# Reading a nanobody interface on a late embryogenesis abundant protein

Target, a group 2 late embryogenesis abundant (LEA) protein from Mesangiospermae, possibly one domain of it: MCFLQSLVVNNFYVGEGSDSSGVPTKMLTLNGSLRMSVYNPATIFGIHVSSTPINLVYSEIPIATGQLKKYYQPRKSHRTVSMIIEGNKVPLYGAGSSLTFAQTGIVIPLTLKFEIRSRGNVVGKLVRTKHRRQISCPLVIDSSSSKPIKFKKNTCTYD

Starting nanobody, the first parent sequence: QVQLQESGGGLVQAGGSLRLSCAASGTTFSRNIVGWYRQAPGKEREFVATITNVGDIYYADSVKGRFTISRDNAKNTVYLQMNSLKPEDTAVYYCAVLTNSRSSRIYWGQGTQVTVSS

Computed backbone of the complex, before any changes:
């Protein structure tokens, strides 16, 4: 079982710039620390845990990405894992027209998307099990706040 | 086919109140982040208020204490109660939804004009 806990925004900046072809656009830079908990409820086997790239998405544009380092989760164990999610000067194009500078900063709605995967063998590989789950979490970054973004019950969908 | 319809705009004297409504079809507001933005002539669209799928609420500093965002899940409708209106609040107000589905798109309504006279 996997539950997202928090995202701490370490750096967040939206500025004017140009893409590699010289097209003017707003560009977004973001660095954040993602924390999640993983629980293996199995009584007799451990699992290898991995994921697809972990993307923060603004209007279908991946603006920051991170990767879960593959690891082994023992039977009946809990583990908190952390990773960096970052993007540097990502062009927003027309999607950036909805971003505004309030007096105190930028408030931006995003979606965190990835697939978490696990693989385990029961009793020395008598049975191989594979499990995967699509995770989608809507969230809001407020650039004027240093508070961690908490993932509450029902914030995310786990498919 | 997400469709958003704003209503409730109009002309009001400074100090007055308006309530904007945004009704949606093709998506469910209770599963999505929904917000209000505004754009005055010659200015960039600016953030006003947002309510998340779990009920967290965010406001622009310029409207805190005067505006209240709320959601009626049964009617699939989001409201913006605007009190103590100022001429500076004059703008076209847009409803927006960020869908939490296969496509993480932002959809916009057509906008409703709010004019605050002095």
């Amino acid at each position: 079982m996997c539950f997202l806990q928090s995202l701490v925004v370490n750096n967040f900046y939206v500025g004017e710039g140009s893409d590699s072809s010289g097209v003017p656009t707003k560009m977004l830079t973001l660095n954040g620390s993602l924390r999640m908990s993983v629980y293996n409820p199995a009584t007799i086997f451990g699992i290898h845990v991995s994921s697809t790239p972990i993307n923060l998405v603004y209007s279908e544009i991946p603006i920051a990405t991170g990767q879960l380092k593959k690891y082994y989760q023992p039977r009946k164990s809990h583990r908190t894992v952390s990773m960096i999610i970052e993007g540097n000067k990502v062009p927003l194009y027309g999607a950036g027209s909805s971003l505004t500078f309030a007096q105190t900063g930028i408030v931006i709605p995003l979606t965190l998307k990835f697939e978490i995967r696990s693989r385990g063998n029961v009793v020395g590989k008598l049975v191989r099990t594979k499990h995967r789950r699509q995770i989608s979490c809507p969230l809001v970054i407020d650039s004027s706040s240093s508070k961690p973004i908490k993932f509450k019950k029902n914030t995310c969908t786990y498919d | 086919q997400v469709q958003l319809q704003e209503s409730g705009g109009g002309l009001v004297q400074a100090g007055g109140s308006l309530r904007l409504s945004c009704a949606a079809s093709g998506t469910t507001f209770s599963r999505n982040i929904v917000g209000w933005y505004r754009q005055a002539p010659g200015k960039e669209r600016e953030f006003v208020a947002t309510i998340t799928n779990v009920g967290d609420i965010y406001y622009a500093d310029s409207v805190k204490g005067r505006f209240t965002i709320s959601r009626d899940n049964a009617k699939n409708t989001v409201y913006l109660q605007m009190n103590s209106l100022k001429p500076e609040d004059t703008a076209v107000y847009y409803c927006a939804v960020l869908t939490n589905s296969r496509s993480s798109r932002i959809y916009w309504g057509q906008g409703t004009q709010v004019t605050v006279s002095s």

LEA proteins are best known for their association with drought and desiccation tolerance in plants. Residues are numbered sequentially along each chain shown, so the nanobody numbers follow no antibody scheme. Every structure and every change in binding described here comes from a computational model of the interface, not from an experiment, and whether any of these designs really binds is unknown.

The modelled site on the target has three neighboring parts. The first is a largely nonpolar strand surface that includes V107, P109, P138, L139 and V140. The nanobody's I33 (CDR1), Y58 (CDR2) and L98 (CDR3) rest there. The second is a polar loop, K152 to T155, met by CDR2: the N53 side chain hydrogen-bonds to the backbone of T155, V54 touches T155, and D56 forms a salt bridge with K152. The third is a charged edge around E60, T111 and K113, met by the CDR3 residues S101 to R105. Between these parts, N100 of CDR3 hydrogen-bonds to S136 and lies against P138.

Each round changes one or two nanobody residues of the current parent sequence. A mutation is carried forward only if the modelled interaction improves.

## 1. Round 1: N53W

This mutation puts a large aromatic residue in CDR2. The modelled interaction gets much weaker, and the parent sequence stays as it is. N53 had used its side chain to hydrogen-bond to the backbone of the target's T155. With W53 the model finds no dependable placement for the nanobody. Probably the bulky ring does not fit where a compact polar side chain did.

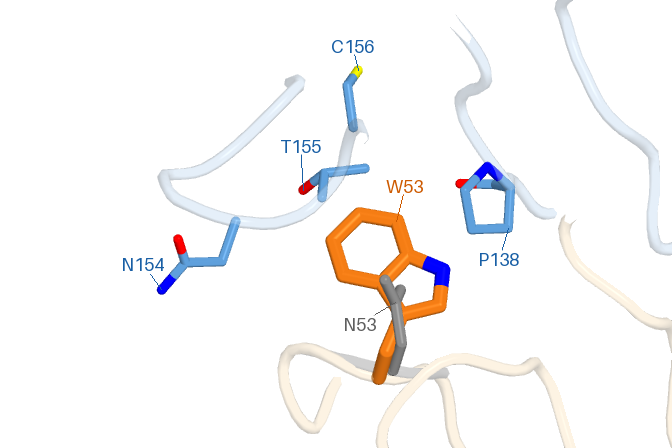
N53W laid onto the earlier design's pose, near target residues P138, N154, T155 and C156, with the old side chain in gray, the new one in orange and the target in blue. Only one of the repeated predictions is pictured each time, with dashes for its possible hydrogen bonds; the description keeps to bonds found in a majority of the models.

## 2. Round 2: N32D

A neutral amide in CDR1 becomes a negatively charged acid. The change is computed to be unfavorable, so N32 is kept. N32 has no lasting contact with the target, and the model can no longer place the D32 variant reliably. With no direct contact to compare, the cause stays open.

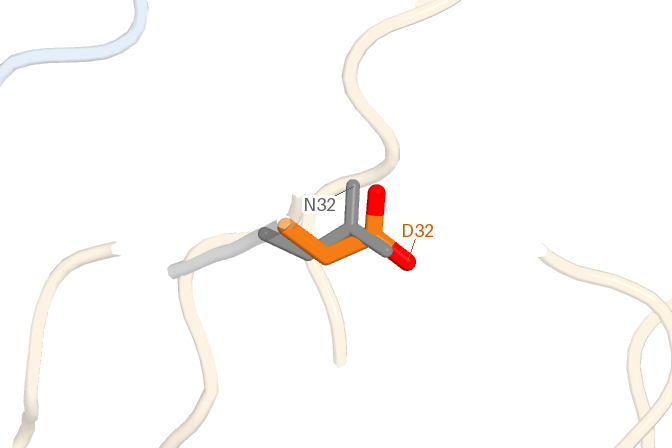
Close-up of N32D, where no target residue is near enough to be drawn.

## 3. Round 3: S101G

Here a CDR3 serine loses its side chain. The predicted interaction is essentially unchanged, and S101 remains in the parent sequence. S101 hydrogen-bonds to the target's K113 through its own backbone, and G101 keeps that bond. The likely reason for the small effect is that the contact never depended on the serine side chain.

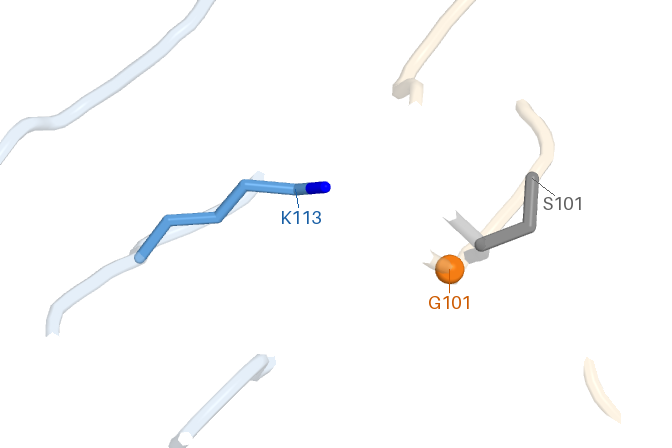
Close-up of S101G beside target residue K113.

## 4. Round 4: T99V

T99V, also in CDR3, swaps a hydroxyl for a methyl group at nearly constant size. The model sees no real difference in binding, and T99 stays. T99 grazes the target's T111 at most, and V99 has no lasting contact. So little is touched here that a small effect is unsurprising.

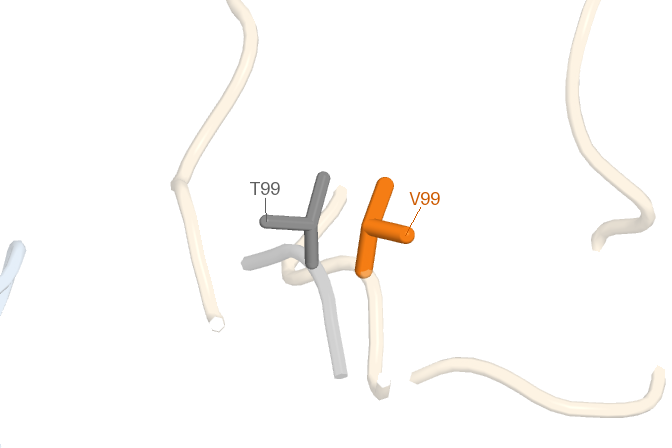
Close-up of T99V, with no target residue near enough to be drawn.

## 5. Round 5: N100L

In the middle of CDR3, a polar amide gives way to a nonpolar side chain of similar size. The modelled interaction weakens greatly, and the mutation is dropped. N100 had hydrogen-bonded to the target's S136 and rested on P138. Leucine's side chain cannot form a hydrogen bond, which may be why the model loses confidence in the whole arrangement.

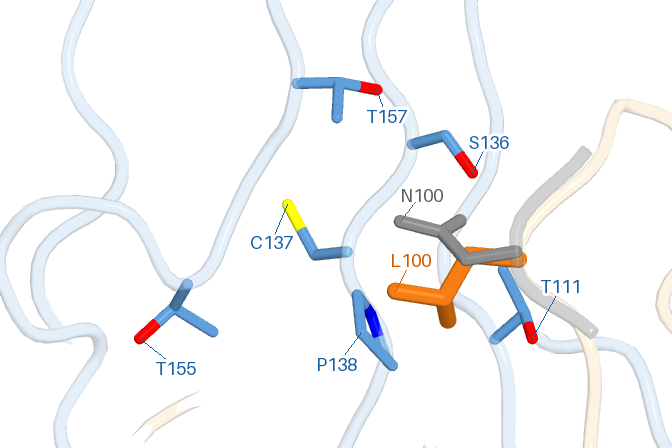
N100L laid onto the earlier design's pose, with target residues T111, S136, C137, P138, T155 and T157.

## 6. Round 6: T99V/S101G

Two CDR3 mutations already seen singly are now made together. The pair is computed to be favorable, by a clear margin, and both enter the parent sequence. V99 still has no lasting target contact, and G101 keeps its backbone hydrogen bond to K113. Nearby, S104 loses its hydrogen bond to K113. None of this explains the gain. Since each mutation alone changed little, the benefit belongs to the combination.

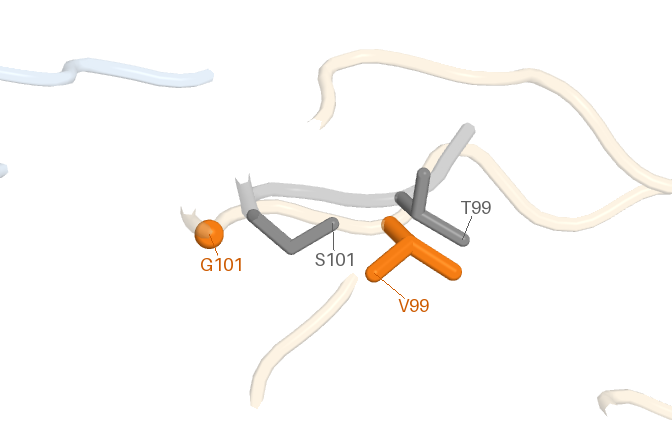
Close-up of S101G and T99V, with no target residue near enough to be drawn.

## 7. Round 7: I33W/V54L

One mutation enlarges a CDR1 residue and the other lengthens a CDR2 residue. Together they make the predicted interaction much weaker, and neither is kept. I33 had sat against the target's P109, P138, L139 and V140, while V54 touched K152, N154 and T155. The model now gives no trustworthy placement. Both new side chains are nonpolar but larger, so crowding is a plausible cause, though the pair cannot show which one matters.

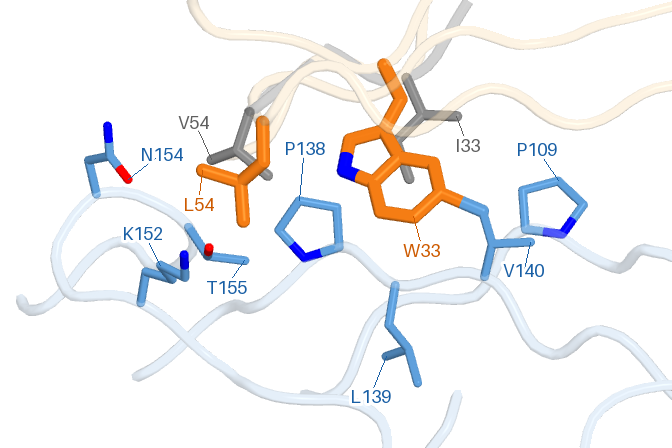
Close-up of I33W and V54L with target residues P109, P138, L139, V140, K152, N154 and T155.

## 8. Round 8: N32D

The CDR1 mutation from round 2 returns, now alongside V99 and G101. This time the modelled interaction gets much stronger, and D32 joins the parent sequence. D32 itself still has no lasting target contact. The new contacts are made by its fellow nanobody residues: R31 reaches T157, N100 touches S136 as well as P138, and the S104 side chain hydrogen-bonds to E60. These fit a better-settled interface, but they do not show how the aspartate brings it about. The same mutation gives opposite results in two backgrounds.

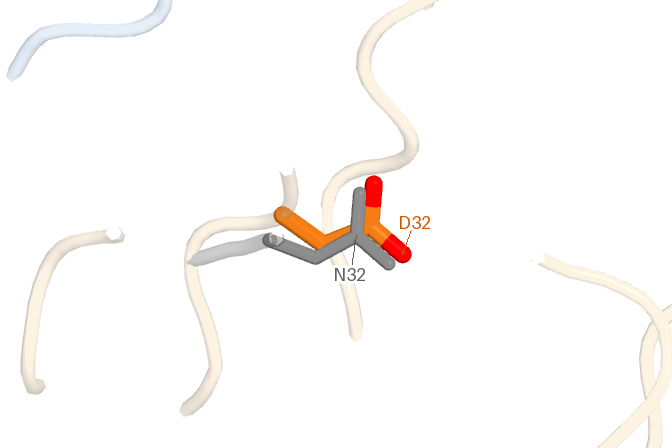
Close-up of N32D in the newer background, with no target residue near enough to be drawn.

## 9. Round 9: N53Y/Y58R

Both mutations lie in CDR2, one adding an aromatic ring and the other replacing one with a positive charge. The interaction is predicted to be far weaker, and the parent sequence is unchanged. The N53 side chain had hydrogen-bonded to the backbone of N154 and T155, and Y58 had rested on V140 and D142. No reliable pose remains. The bulk at position 53 is again suspect, as with tryptophan, but arginine's share is unknown.

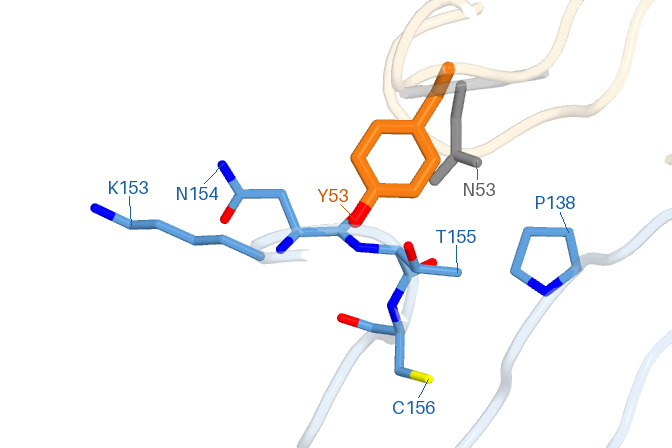
N53Y laid onto the earlier design's pose, with target residues P138, K153, N154, T155 and C156.

## 10. Round 10: V54F/D56N

This CDR2 pair brings in a larger nonpolar side chain and removes a negative charge. The modelled interaction suffers a large loss, and both mutations are set aside. V54 had touched K152, N154 and T155, and D56 had formed a salt bridge with K152. Neutral asparagine cannot form that salt bridge, which may contribute, but the model offers no dependable pose and the two effects cannot be separated.

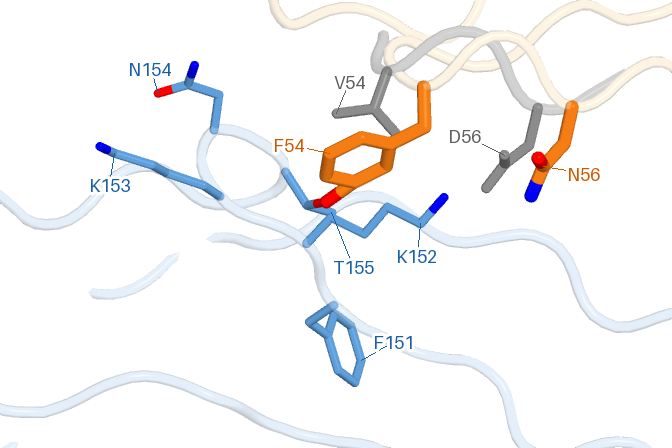
Close-up of V54F and D56N with target residues F151, K152, K153, N154 and T155.

## 11. Round 11: N53W/S104Y

Large aromatic residues go into CDR2 and CDR3 at once. The result is computed to be strongly unfavorable, and neither residue is adopted. N53 had held the backbone of N154 and T155, while S104 had hydrogen-bonded to E60 through both backbone and side chain and touched T111. The model cannot settle on a pose. Tryptophan at 53 had already failed alone in the earlier background, so S104Y cannot be judged from this pair.

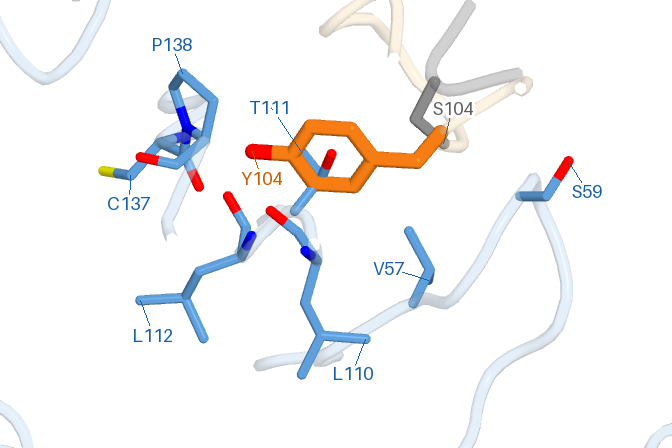
S104Y laid onto the earlier design's pose, with target residues V57, S59, L110, T111, L112, C137 and P138.

## 12. Round 12: N100L

Leucine is tried again at position 100, now in the improved background. The predicted interaction once more gets much weaker, and N100 is retained. Rather than meeting S136 and P138, L100 lies against P62, I63, A64, T65 and V90 in a different pose. A nonpolar side chain that cannot replace the hydrogen bond to S136 may simply favor a greasier surface elsewhere.

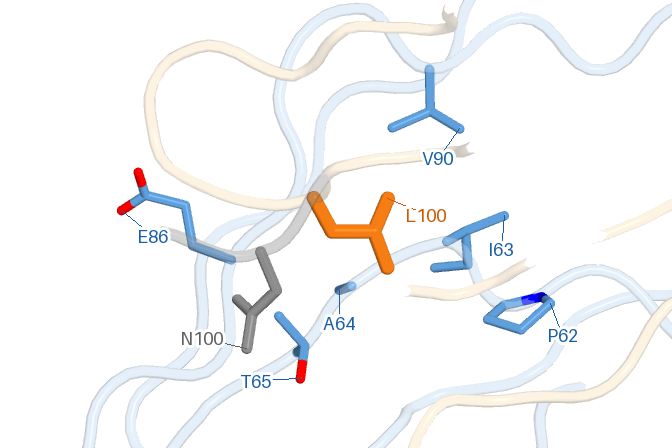
N100L, with the old binder laid onto the new pose, near target residues P62, I63, A64, T65, E86 and V90.

## 13. Round 13: S104Y

Now the CDR3 tyrosine is tested alone. The model predicts a large loss of binding, so S104 stays. Y104 still touches E60 and T111 and adds K113, yet both hydrogen bonds from S104 to E60 are gone. Contacts elsewhere go too: R31 with T157, N100 with S136, and the backbone bond from G101 to K113. Tyrosine's size probably disturbs a closely fitted loop.

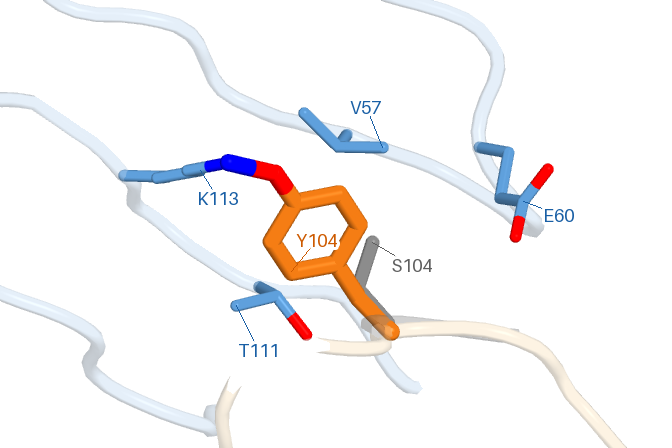
Close-up of S104Y with target residues V57, E60, T111 and K113.

## 14. Round 14: N53F/S104D

Phenylalanine enters CDR2 while an acid enters CDR3. The modelled interaction becomes far weaker, and the parent sequence does not change. N53's hydrogen bonds to the backbone of N154 and T155, and S104's contacts with E60 and T111, give way to an arrangement the model does not trust. An aspartate near the target's E60 would set like charges together, a possible penalty on top of the bulk at position 53.

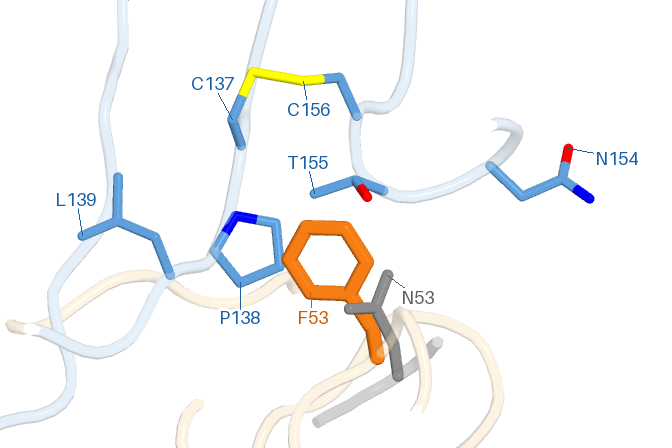
N53F laid onto the earlier design's pose, with target residues C137, P138, L139, N154, T155 and C156.

## 15. Round 15: T50I/Y58F

Both CDR2 mutations make the side chain less polar. The pair is computed to be favorable, a clear gain, and both are carried forward. T50 had touched V140, whereas I50 touches P109. F58 keeps Y58's contacts with V140 and D142 and adds V107. Less polar side chains plausibly suit this nonpolar surface, though the pair does not divide the credit.

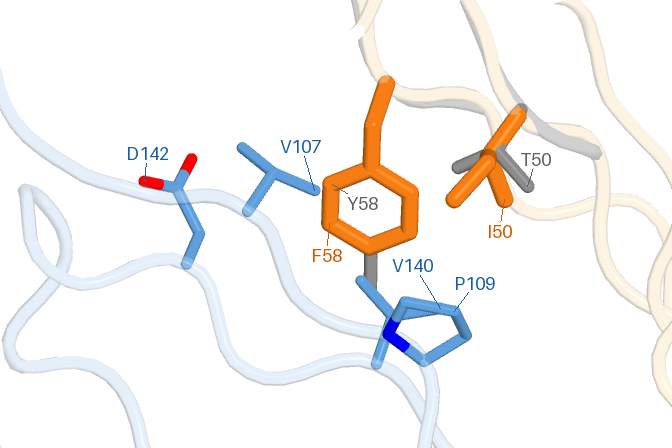
Close-up of Y58F and T50I with target residues V107, P109, V140 and D142.

## 16. Round 16: F58H

The new phenylalanine is replaced by histidine, a smaller and more polar ring. The predicted interaction is about the same, so F58 stays. H58 keeps the contacts with V107, V140 and D142 and adds a hydrogen bond to D142, while I50 also touches V140. The extra bond may be offset by the loss of nonpolar character.

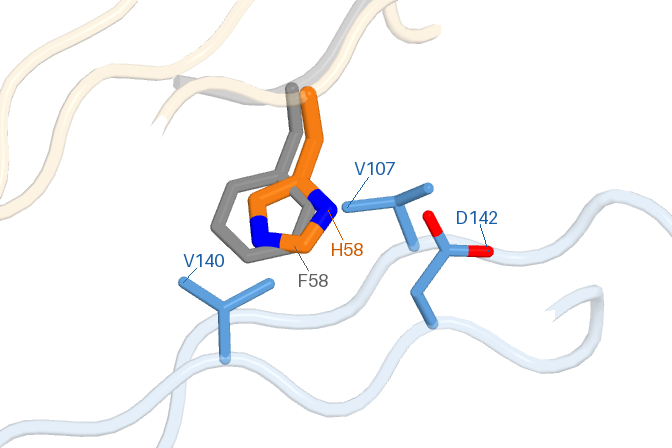
Close-up of F58H with target residues V107, V140 and D142.

## 17. Round 17: V54R/N100F

A positive charge enters CDR2 and an aromatic ring enters CDR3. Binding is predicted to drop sharply, and both mutations are rejected. V54 had touched K152 and T155, and N100 had bonded to S136 beside P138. The model gives no firm pose. Phenylalanine, like leucine, cannot supply the side-chain hydrogen bond, and arginine would bring like charge near K152. Either could contribute.

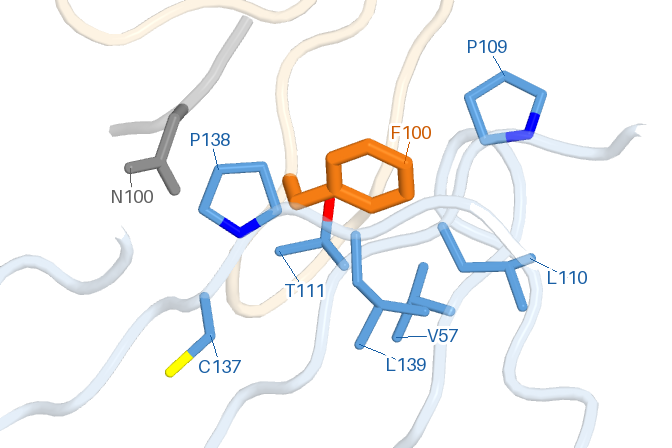
N100F laid onto the earlier design's pose, with target residues V57, P109, L110, T111, C137, P138 and L139.

## 18. Round 18: L98N/N100W

In CDR3, a nonpolar residue becomes polar and a polar one becomes a large aromatic. The modelled interaction gets much weaker, and the parent sequence stands. N98 keeps P109, loses L110 and hydrogen-bonds to T111. W100 trades S136 and P138 for contact and a hydrogen bond with T157. Elsewhere, S104 gains a bond to K113 and R105 a salt bridge with E60, but V54 loses K152, and S103 and the S104 backbone lose their bonds to E60. New contacts evidently do not make up for the old network, perhaps because tryptophan is too large for N100's place.

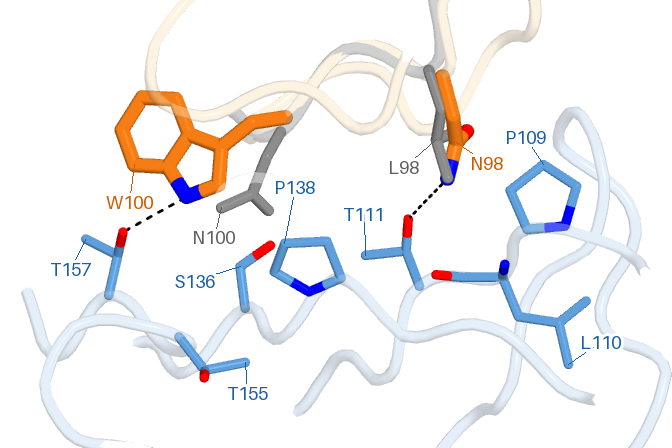
Close-up of N100W and L98N with target residues P109, L110, T111, S136, P138, T155 and T157.

## The final design

The strongest design by prediction is the parent sequence from round 15, carrying N32D, T50I, Y58F, T99V and S101G. Its modelled interaction is far stronger than the starting design's.

Final nanobody: QVQLQESGGGLVQAGGSLRLSCAASGTTFSRDIVGWYRQAPGKEREFVAIITNVGDIFYADSVKGRFTISRDNAKNTVYLQMNSLKPEDTAVYYCAVLVNGRSSRIYWGQGTQVTVSS

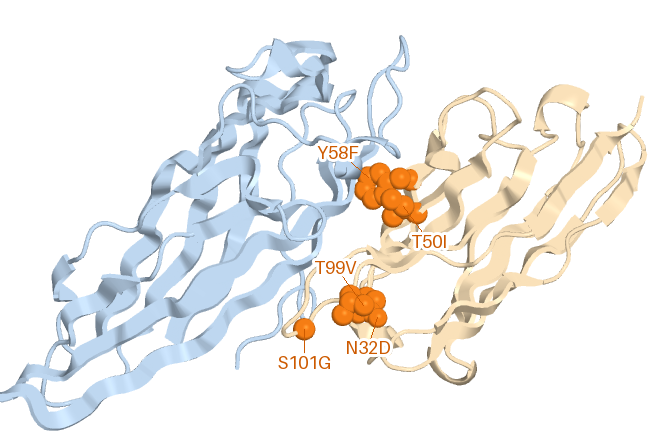
The whole final complex, with the target in pale blue, the nanobody in pale orange and the side chains that differ from the start as orange spheres.

## What this target wants from a binder

The predictions favor nonpolar side chains against the strand surface. I33, I50, F58 and L98 meet V107, P109, L110, P138, L139 and V140 there. Position 58 also tolerates histidine, but I50 was tested only together with F58.

They favor compact, polar residues where the binder meets the target through specific hydrogen bonds. N53 should stay small enough to reach the backbone of N154 and T155, since every aromatic tried there fails, tryptophan even on its own. N100 should keep its bond to S136: leucine fails alone in two backgrounds, and larger rings fail in pairs. S104 should stay small beside E60, where tyrosine fails alone and aspartate fails alongside N53F.

Keeping V54 and the acid D56 near K152 looks prudent, although their replacements were tested only in pairs. At position 101, glycine suffices because the backbone makes the contact with K113.

Finally, background matters. T99V and S101G help only together, and N32D helps only after them, for reasons the contacts do not reveal. A mutation that fails in one parent sequence may deserve another test in a later one.